A binder for this site has to cover a surface of mixed chemistry, where aromatic rings and methionines lie among charged side chains and exposed backbone. Burying the greasy parts also strips water from their polar neighbours, which then need new partners. The target is a HutD/Ves family protein from an unclassified Mameliella, possibly a single domain of it.

Target sequence: MNHACRFIGPEDWTDMAWRNGGGTTSDICAEMRDGTLFWRLSTAIVDRDGPYSVFPGLTRISTVIEGRGTRIAKAGTDDWHEIAPLVPTSIDGTRPIEGRLVNGPVRYLNLFFDPVRLAGRVSVIRLNGSVRSENAPSAIFCVVGRCAIATSPRFSINAKTLAMDIPARTLLTGAATLLSVVLHPT

The starting design is a 67-residue minibinder that meets the target with two helices and the loop between them.

Starting sequence: QRRLTPRQRQKLKLYQYPLARYMEAEARRKGKKKKGKKNSPDDADIPSPKSAEKLMKQMQKFMKSLR

Predicted complex (target, then binder):
Amino acid sequence: MNHACRFIGPEDWTDMAWRNGGGTTSDICAEMRDGTLFWRLSTAIVDRDGPYSVFPGLTRISTVIEGRGTRIAKAGTDDWHEIAPLVPTSIDGTRPIEGRLVNGPVRYLNLFFDPVRLAGRVSVIRLNGSVRSENAPSAIFCVVGRCAIATSPRFSINAKTLAMDIPARTLLTGAATLLSVVLHPT
Amino acid sequence: QRRLTPRQRQKLKLYQYPLARYMEAEARRKGKKKKGKKNSPDDADIPSPKSAEKLMKQMQKFMKSLR
């Protein structure tokens, strides 16, 4: 019971289509504290160019996990920056952002968190064999492949599955592309 | 709240958060827009009305199942 969000696959996601028709969002996991969002992990399919929503008071780290990437700019500017596949990128959630597809639809994994209360980091692990997880408790999201996680009891995750509350320096074994998410109090 | 398990609280929040964003977006539209103006382009990651209705029904069903 103390591991209520221990592992979450796509069958447990909460899905919605966007109002503007430009994509869909699946919420994977989130925590509220003191009546406000503490952190949120979501995945979104973006299938056309258009604006990204403003998230006042939140930091957003986005990673393209499917597709060929995007470009983003502050709305009304020509200051475009690329978001290459599997490169976690901080996006200013307090300002309007315009997004463009490089070539075809993409899927993002998005981490949102309250930067007053949390610091957050997303890293990519290209697993082929064994490595140890972060020096801090983390969540592991499997993009492709399969990963065995050496907790007690041991378990495995596959594509689009999130494992929560992984202890520091846990052995990860397999062949997979993973995202490692670390959140800690500021 | 105190009667909910951690898992139940998590699931409830996954319904509540997107619905709150939907309601906030609706309030902004009514408070700012006049007839004839273009729709807001920042409705990404905001549920469509149909999705909001579905989320509301799922949340109500979930809440009933807690009794």
């Amino acid at each position: 019971m103390n591991h209520a969000c221990r592992f979450i696959g796509p069958e447990d996601w909460t899905d919605m289509a966007w109002r503007n028709g430009g994509g869909t969002t699946s919420d994977i996991c989130a925590e509220m504290r003191d009546g406000t969002l503490f952190w949120r992990l979501s995945t979104a399919i973006v299938d056309r160019d258009g604006p990204y929503s403003v998230f006042p008071g939140l930091t957003r780290i986005s990673t393209v996990i499917e597709g060929r990437g995007t470009r983003i700019a502050k709305a009304g500017t020509d200051d475009w920056h690329e978001i290459a596949p599997l490169v976690p990128t901080s996006i200013d959630g307090t300002r309007p952002i315009e997004g463009r597809l490089v070539n075809g639809p993409v899927r993002y994994l998005n981490l949102f968190f309250d930067p007053v209360r949390l610091a957050g980091r997303v890293s990519v692990i290209r697993l082929n064999g064994s490595v140890r997880s972060e020096n801090a408790p983390s969540a592991i999201f499997c993009v492709v492949g399969r990963c065995a996680i050496a907790t007690s009891p041991r378990f495995s995750i596959n594509a689009k599955t999130l494992a929560m509350d992984i202890p520091a320096r846990t052995l990860l074994t397999g062949a997979a592309t993973l995202l490692s998410v670390v959140l800690h109090p500021t | 709240q105190r009667r909910l398990t951690p898992r139940q609280r998590q699931k409830l929040k996954l319904y509540q958060y997107p619905l709150a964003r939907y309601m906030e977006a609706e309030a902004r539209r009514k408070g700012k827009k006049k007839k004839g103006k273009k729709n807001s382009p920042d409705d990404a990651d905001i549920p469509s009305p149909k999705s909001a209705e579905k989320l509301m029904k799922q949340m109500q069903k979930f809440m009933k199942s807690l009794r």

All structures and binding effects described here are computed predictions rather than measurements.

Round 1 makes Y17F in the binder's first helix and S48D in its loop, and predicted binding is essentially unchanged. Without its hydroxyl, the ring still rests against target L37 and R40 and also reaches target M32, while binder K13 loses its packing there. D48 keeps the hydrogen bond to target A17, which joins the two backbones and needs no particular side chain. The starting sequence remains the working design.

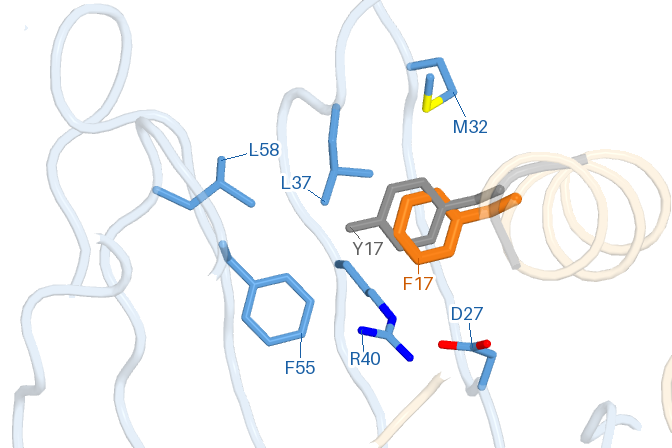
Y17F near target M32, L37 and R40, with the old side chain gray, the new one orange and target residues blue. Dashes in these pictures mark polar contacts in a single prediction; the discussion ignores those that don't recur across predictions.

Round 2 combines R7V and K11Q in the first helix with D45F in the loop, a set predicted to impair binding severely. Binder R7 and K11 only graze the target, whereas D45 hydrogen-bonds to target T25, pairs with R40 and lies against F55. The variant cannot be placed reliably and is dropped. A bulky, uncharged ring in that polar setting is the likeliest cause, though it is not tested alone.

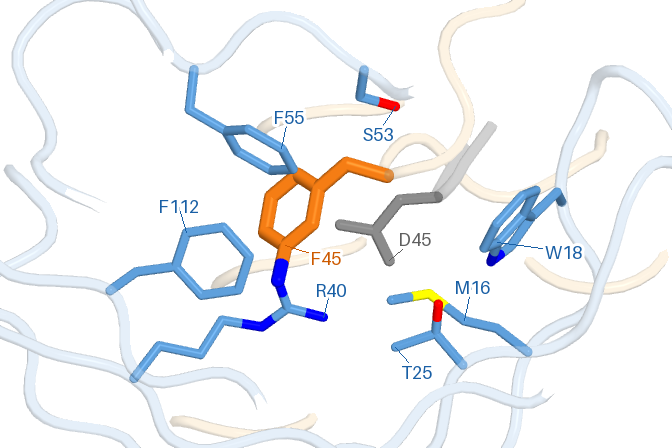
D45F among target W18, T25, R40 and F55.

In round 3, E26L in the first helix and D45S in the loop are also predicted to impair binding greatly. Each removes an acid from a salt bridge, E26 with target R19 and D45 with target R40. No dependable model of the complex emerges, so blaming the lost charge pairs is an inference. Neither substitution is kept.

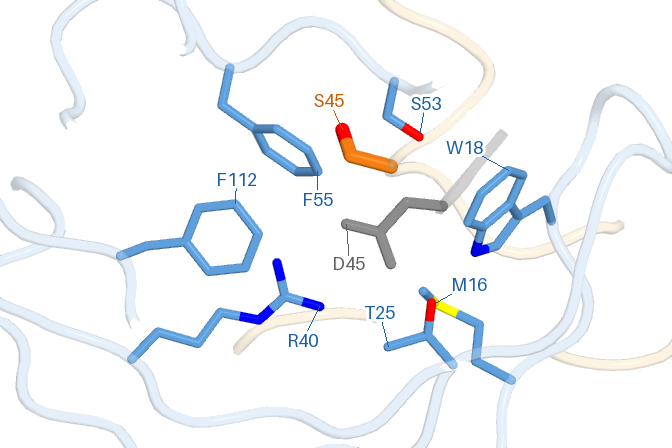
D45S with target T25, R40 and F55.

Round 4 tries R21L and E26L in the first helix with D45E, and together they are predicted to impair binding. The longer E45 trades target T25 and R40 for a salt bridge to R60, a hydrogen bond to the S53 backbone and contact with W18 and Y52. However, L21 hardly reaches target F55, on which the arginine rested, and L26 gives up the salt bridge to target R19. These losses may outweigh whatever the glutamate adds, and the working design stands.

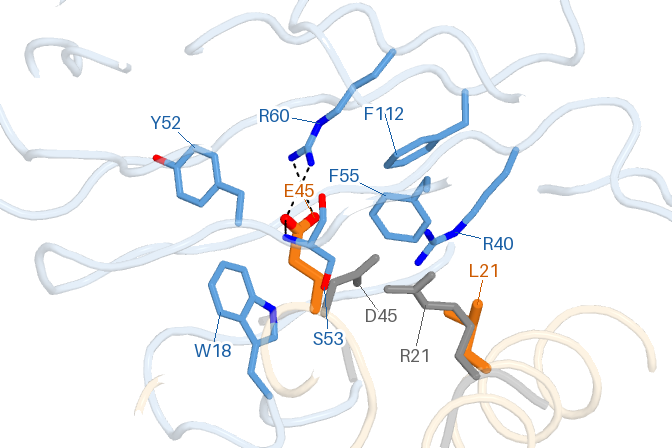
D45E and R21L beside target W18, S53, F55 and R60.

Round 5 introduces Y22N in the first helix and P41S and S48N in the loop. The combination is predicted to impair binding sharply and is set aside. In the working design, Y22 leans on target R19, P41 meets target P51, and the S48 backbone bonds to target A17. Losing an aromatic contact or the proline's stiffness could matter, but the variant's placement is too uncertain to tell.

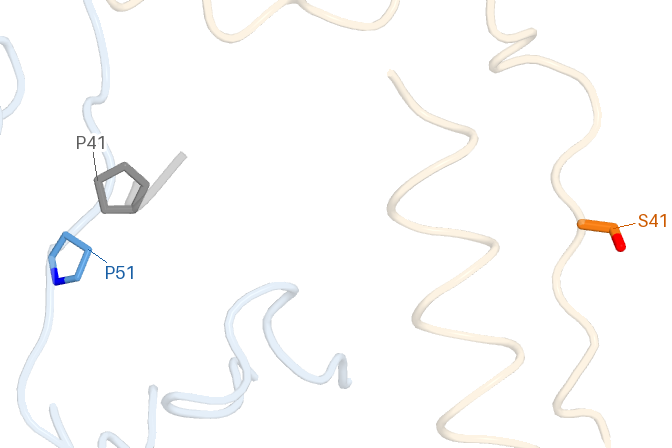
P41S near target P51, with the variant laid onto the earlier design's pose.

Round 6 joins K13A in the first helix to D42L and D45E in the loop, and is predicted to improve binding greatly. E45 again leaves target T25 and R40 to pair with R60, bond to the S53 backbone and lie against W18 and F55. Its extra methylene plausibly supplies both reach and a nonpolar surface for the rings. The small A13 sits against target A30 and E31, replacing the lysine's contacts with M32, and binder Q10 gains a hydrogen bond to target R6. L42 loses a backbone hydrogen bond to target S53. No substitution can take sole credit, and all three enter the working design.

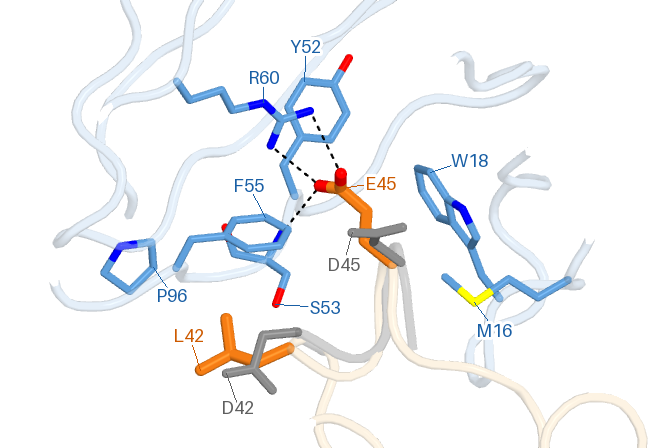
D45E and D42L with target W18, S53, F55 and R60.

Round 7 pairs L14T in the first helix with S48D, which together are predicted to improve binding. The leucine lay across target T14 and the strand from D27 to A30. Threonine covers less of that strand but hydrogen-bonds to target T14, which may suit this partly polar patch. Nearby, binder Q10 gains a hydrogen bond to target E31, and binder K11 gains one to the target D12 backbone. D48 adds contact with target A17. Because S48D was part of the neutral first round, L14T seems the likelier contributor. Both are carried forward.

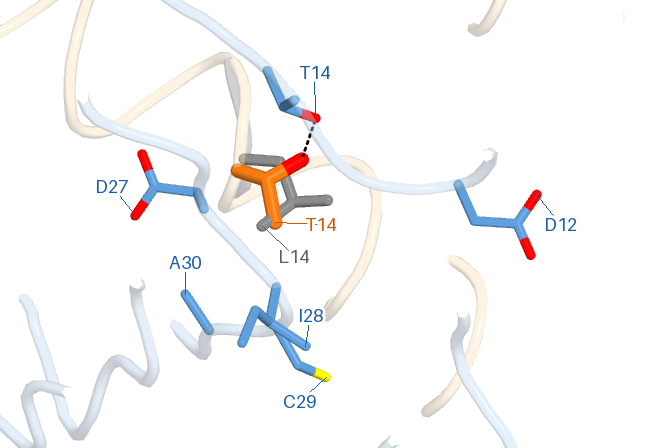
Binder L14T facing target T14, D27 and C29.

Round 8 tests Q10N in the first helix and S51F in the second; the pair is predicted to impair binding and is not kept. The shorter amide still bonds to target R6 and finds the A30 backbone, but loses E31 and W39. F51 stays against target M16 yet has no hydroxyl for the A17 backbone. Binder R21 and E45 also lose their hydrogen bonds to target S53, so the cost may be spread across the interface.

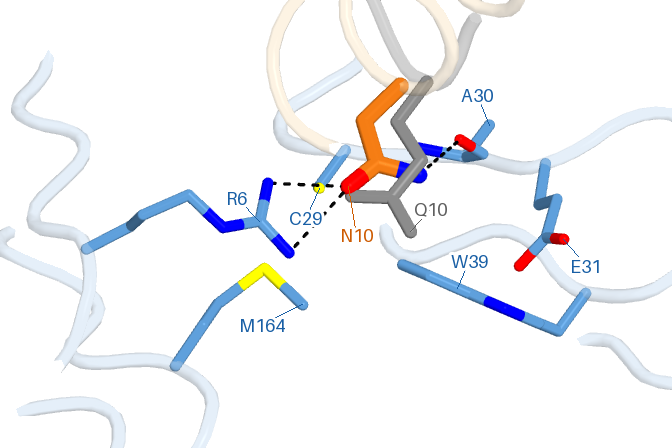
Q10N among target R6, A30, E31 and W39.

In round 9, R3E near the binder's N terminus and Y17F leave predicted binding about level. Position 3 has no lasting target contact with either charge. F17 keeps the tyrosine's contacts with target M32, L37, R40 and F55, suggesting that the ring does the work. A new salt bridge from binder R9 to target E31 brings no evident gain, and the working design is unchanged.

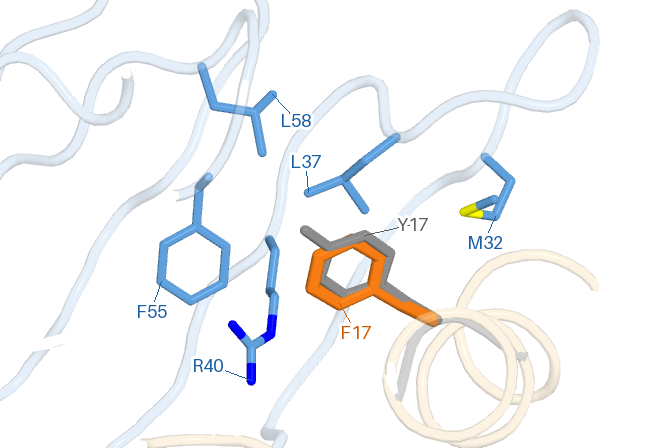
Y17F against target M32, L37, R40 and F55.

Round 10 places P6L and R7A early in the first helix, with no clear effect on predicted binding. L6 only brushes target E31. A7 still touches target R6 and removes the close approach of two positive charges, so that repulsion appears to cost little. Neither is adopted.

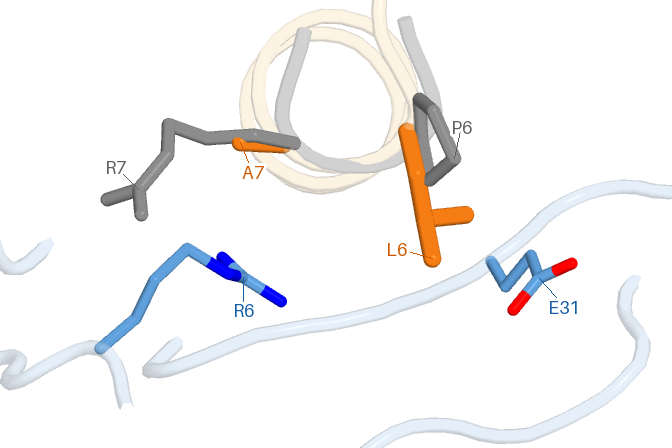
R7A and P6L near target R6 and E31.

Round 11 brings together Y17F and R29K in the first helix and P41M in the loop, and binding is predicted to stay much the same. F17 loses touch with target M32, K29 still holds a positive charge near target R19, and M41 reaches target A75 as well as P51. These small exchanges may cancel, and none is retained.

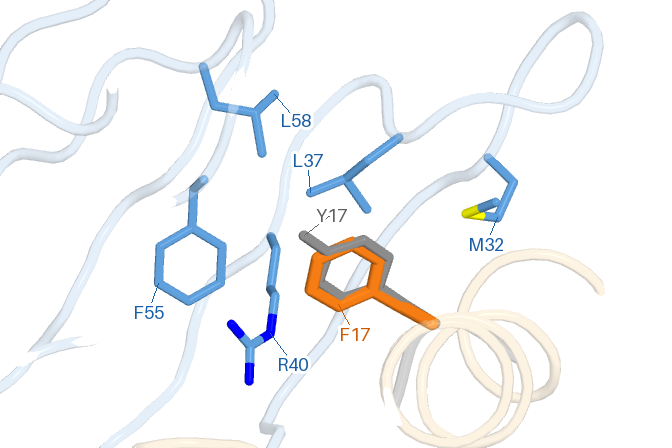
Y17F with target M32, L37, R40 and F55.

Round 12 repeats R7A alongside A20Q, also in the first helix, without shifting predicted binding. A7 again relieves the like-charge contact with target R6, while Q20 merely skims target M32 and G35, where alanine made no steady contact. Both positions look peripheral, and the working design stays.

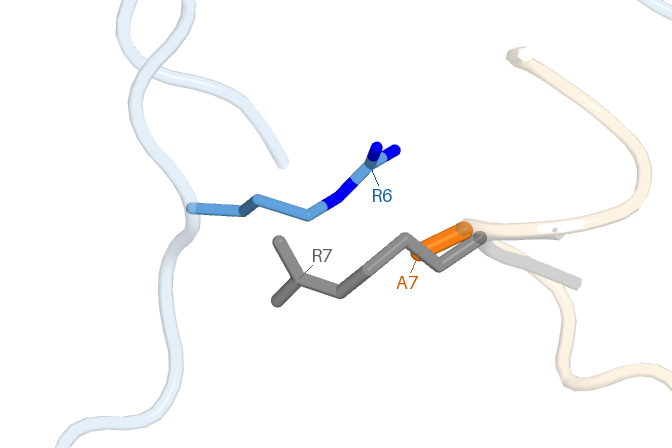
R7A beside target R6.

Round 13 makes A25Y in the first helix, E45D in the loop and L55E in the second helix. They are predicted to impair binding and are discarded. D45 returns to target T25 and R40, giving up W18, S53 and R60, and binder Q10 and Y17 lose contact through the E31 hydrogen bond and the F55 ring of the target, respectively. Y25 now meets target R19 and E55 meets target T14, apparently without compensating. The result fits a preference for glutamate at 45, although the other substitutions may contribute.

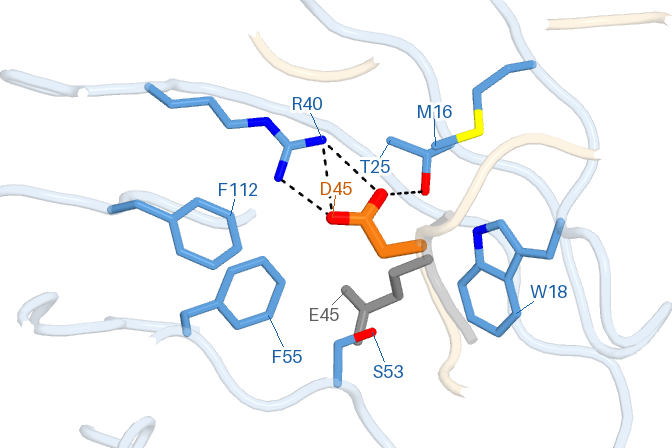
E45D among target W18, T25, R40 and F55.

For round 14, Q16L and R21K in the first helix accompany P41L, and predicted binding holds steady. L16 loses a marginal contact with target M32. K21 drops the hydrogen bond to target S53 but still engages the V54 backbone and F55, and L41 covers target P51 as proline did. Similar chemistry seems to suffice at these two positions, but the working design is not replaced.

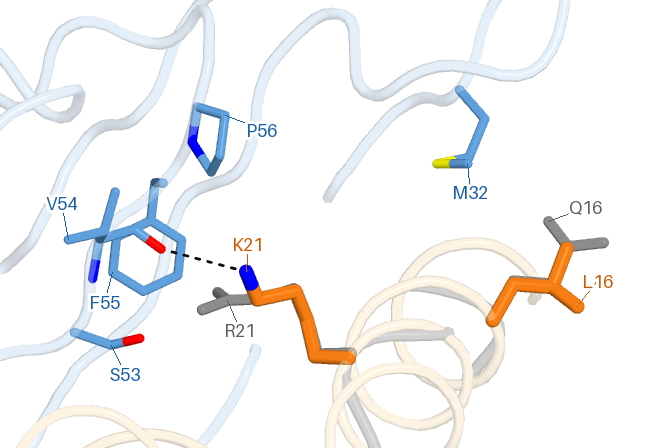
R21K and Q16L near target M32, S53, V54 and F55.

Round 15, with A13R and P41N, is predicted to be neutral for binding and is not carried forward. R13 keeps target A30 and E31 and adds M32, which binder Y17 loses, while N41 makes only slight contact with target P51. Position 13 therefore need not be small, and position 41 appears to tolerate a polar residue.

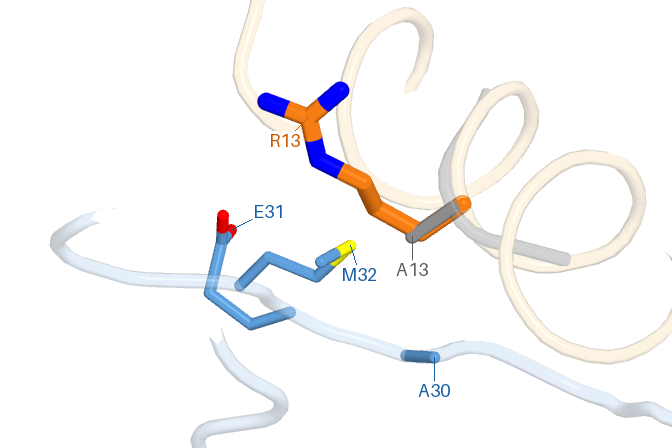
A13R alongside target A30, E31 and M32.

Round 16 makes the adjacent first-helix substitutions A13S and T14D, which are predicted to impair binding severely. S13 shifts toward target M32 and bonds to its backbone. D14 bonds to the target A30 backbone but abandons target T14, D27 and C29, and the hydrogen bonds that binder Q10 and K11 gained in round 7 disappear. Since position 13 accepts quite different residues, the aspartate is the stronger suspect, perhaps because its charge is unwelcome near target D27. Both are rejected.

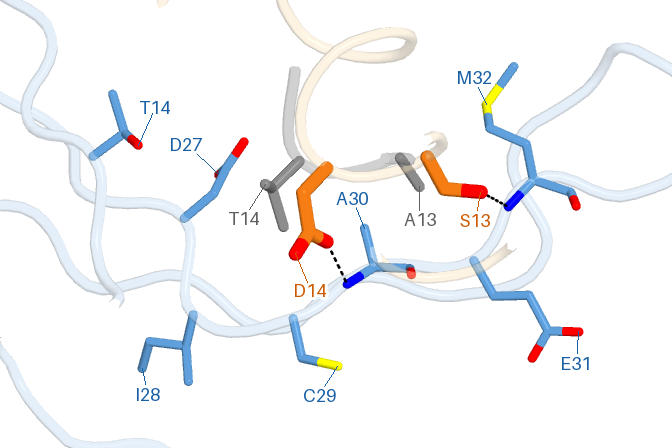
Binder T14D and A13S with target T14, D27, A30 and M32.

The best design overall is the one from round 7, carrying K13A, L14T, D42L, D45E and S48D. It is predicted to bind far better than the start, with a confidently modelled interface.

Final sequence: QRRLTPRQRQKLATYQYPLARYMEAEARRKGKKKKGKKNSPLDAEIPDPKSAEKLMKQMQKFMKSLR

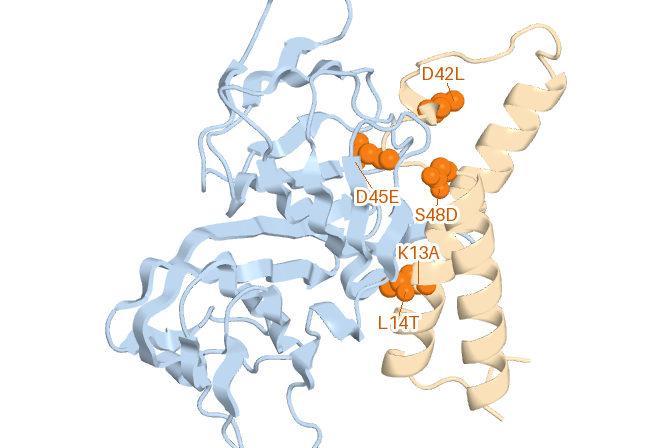
The whole final complex, with the target pale blue, the binder pale orange and side chains that differ from the start as orange spheres.

In the binder's loop, the predictions favor glutamate at 45, long enough to lie against target W18 and F55 while pairing with R60. Around it, the backbone of binder residues 43, 44, 46 and 48 bonds to target A17, R19, N20 and S53. In the first helix they favor glutamine at 10 to span target R6 and E31, threonine at 14 to bond with target T14, an aromatic ring at 17, and a long basic side chain at 21 beside target F55. Binder Y22, E26 and S51 are worth keeping, though each was replaced only alongside other residues. Binder positions 3, 6, 7, 13, 16, 20 and 41 look more permissive. The predictions argue against losing the acid at 45, placing an acid at 14, shortening the amide at 10, or exchanging the charged contacts at 21 and 26 for leucines.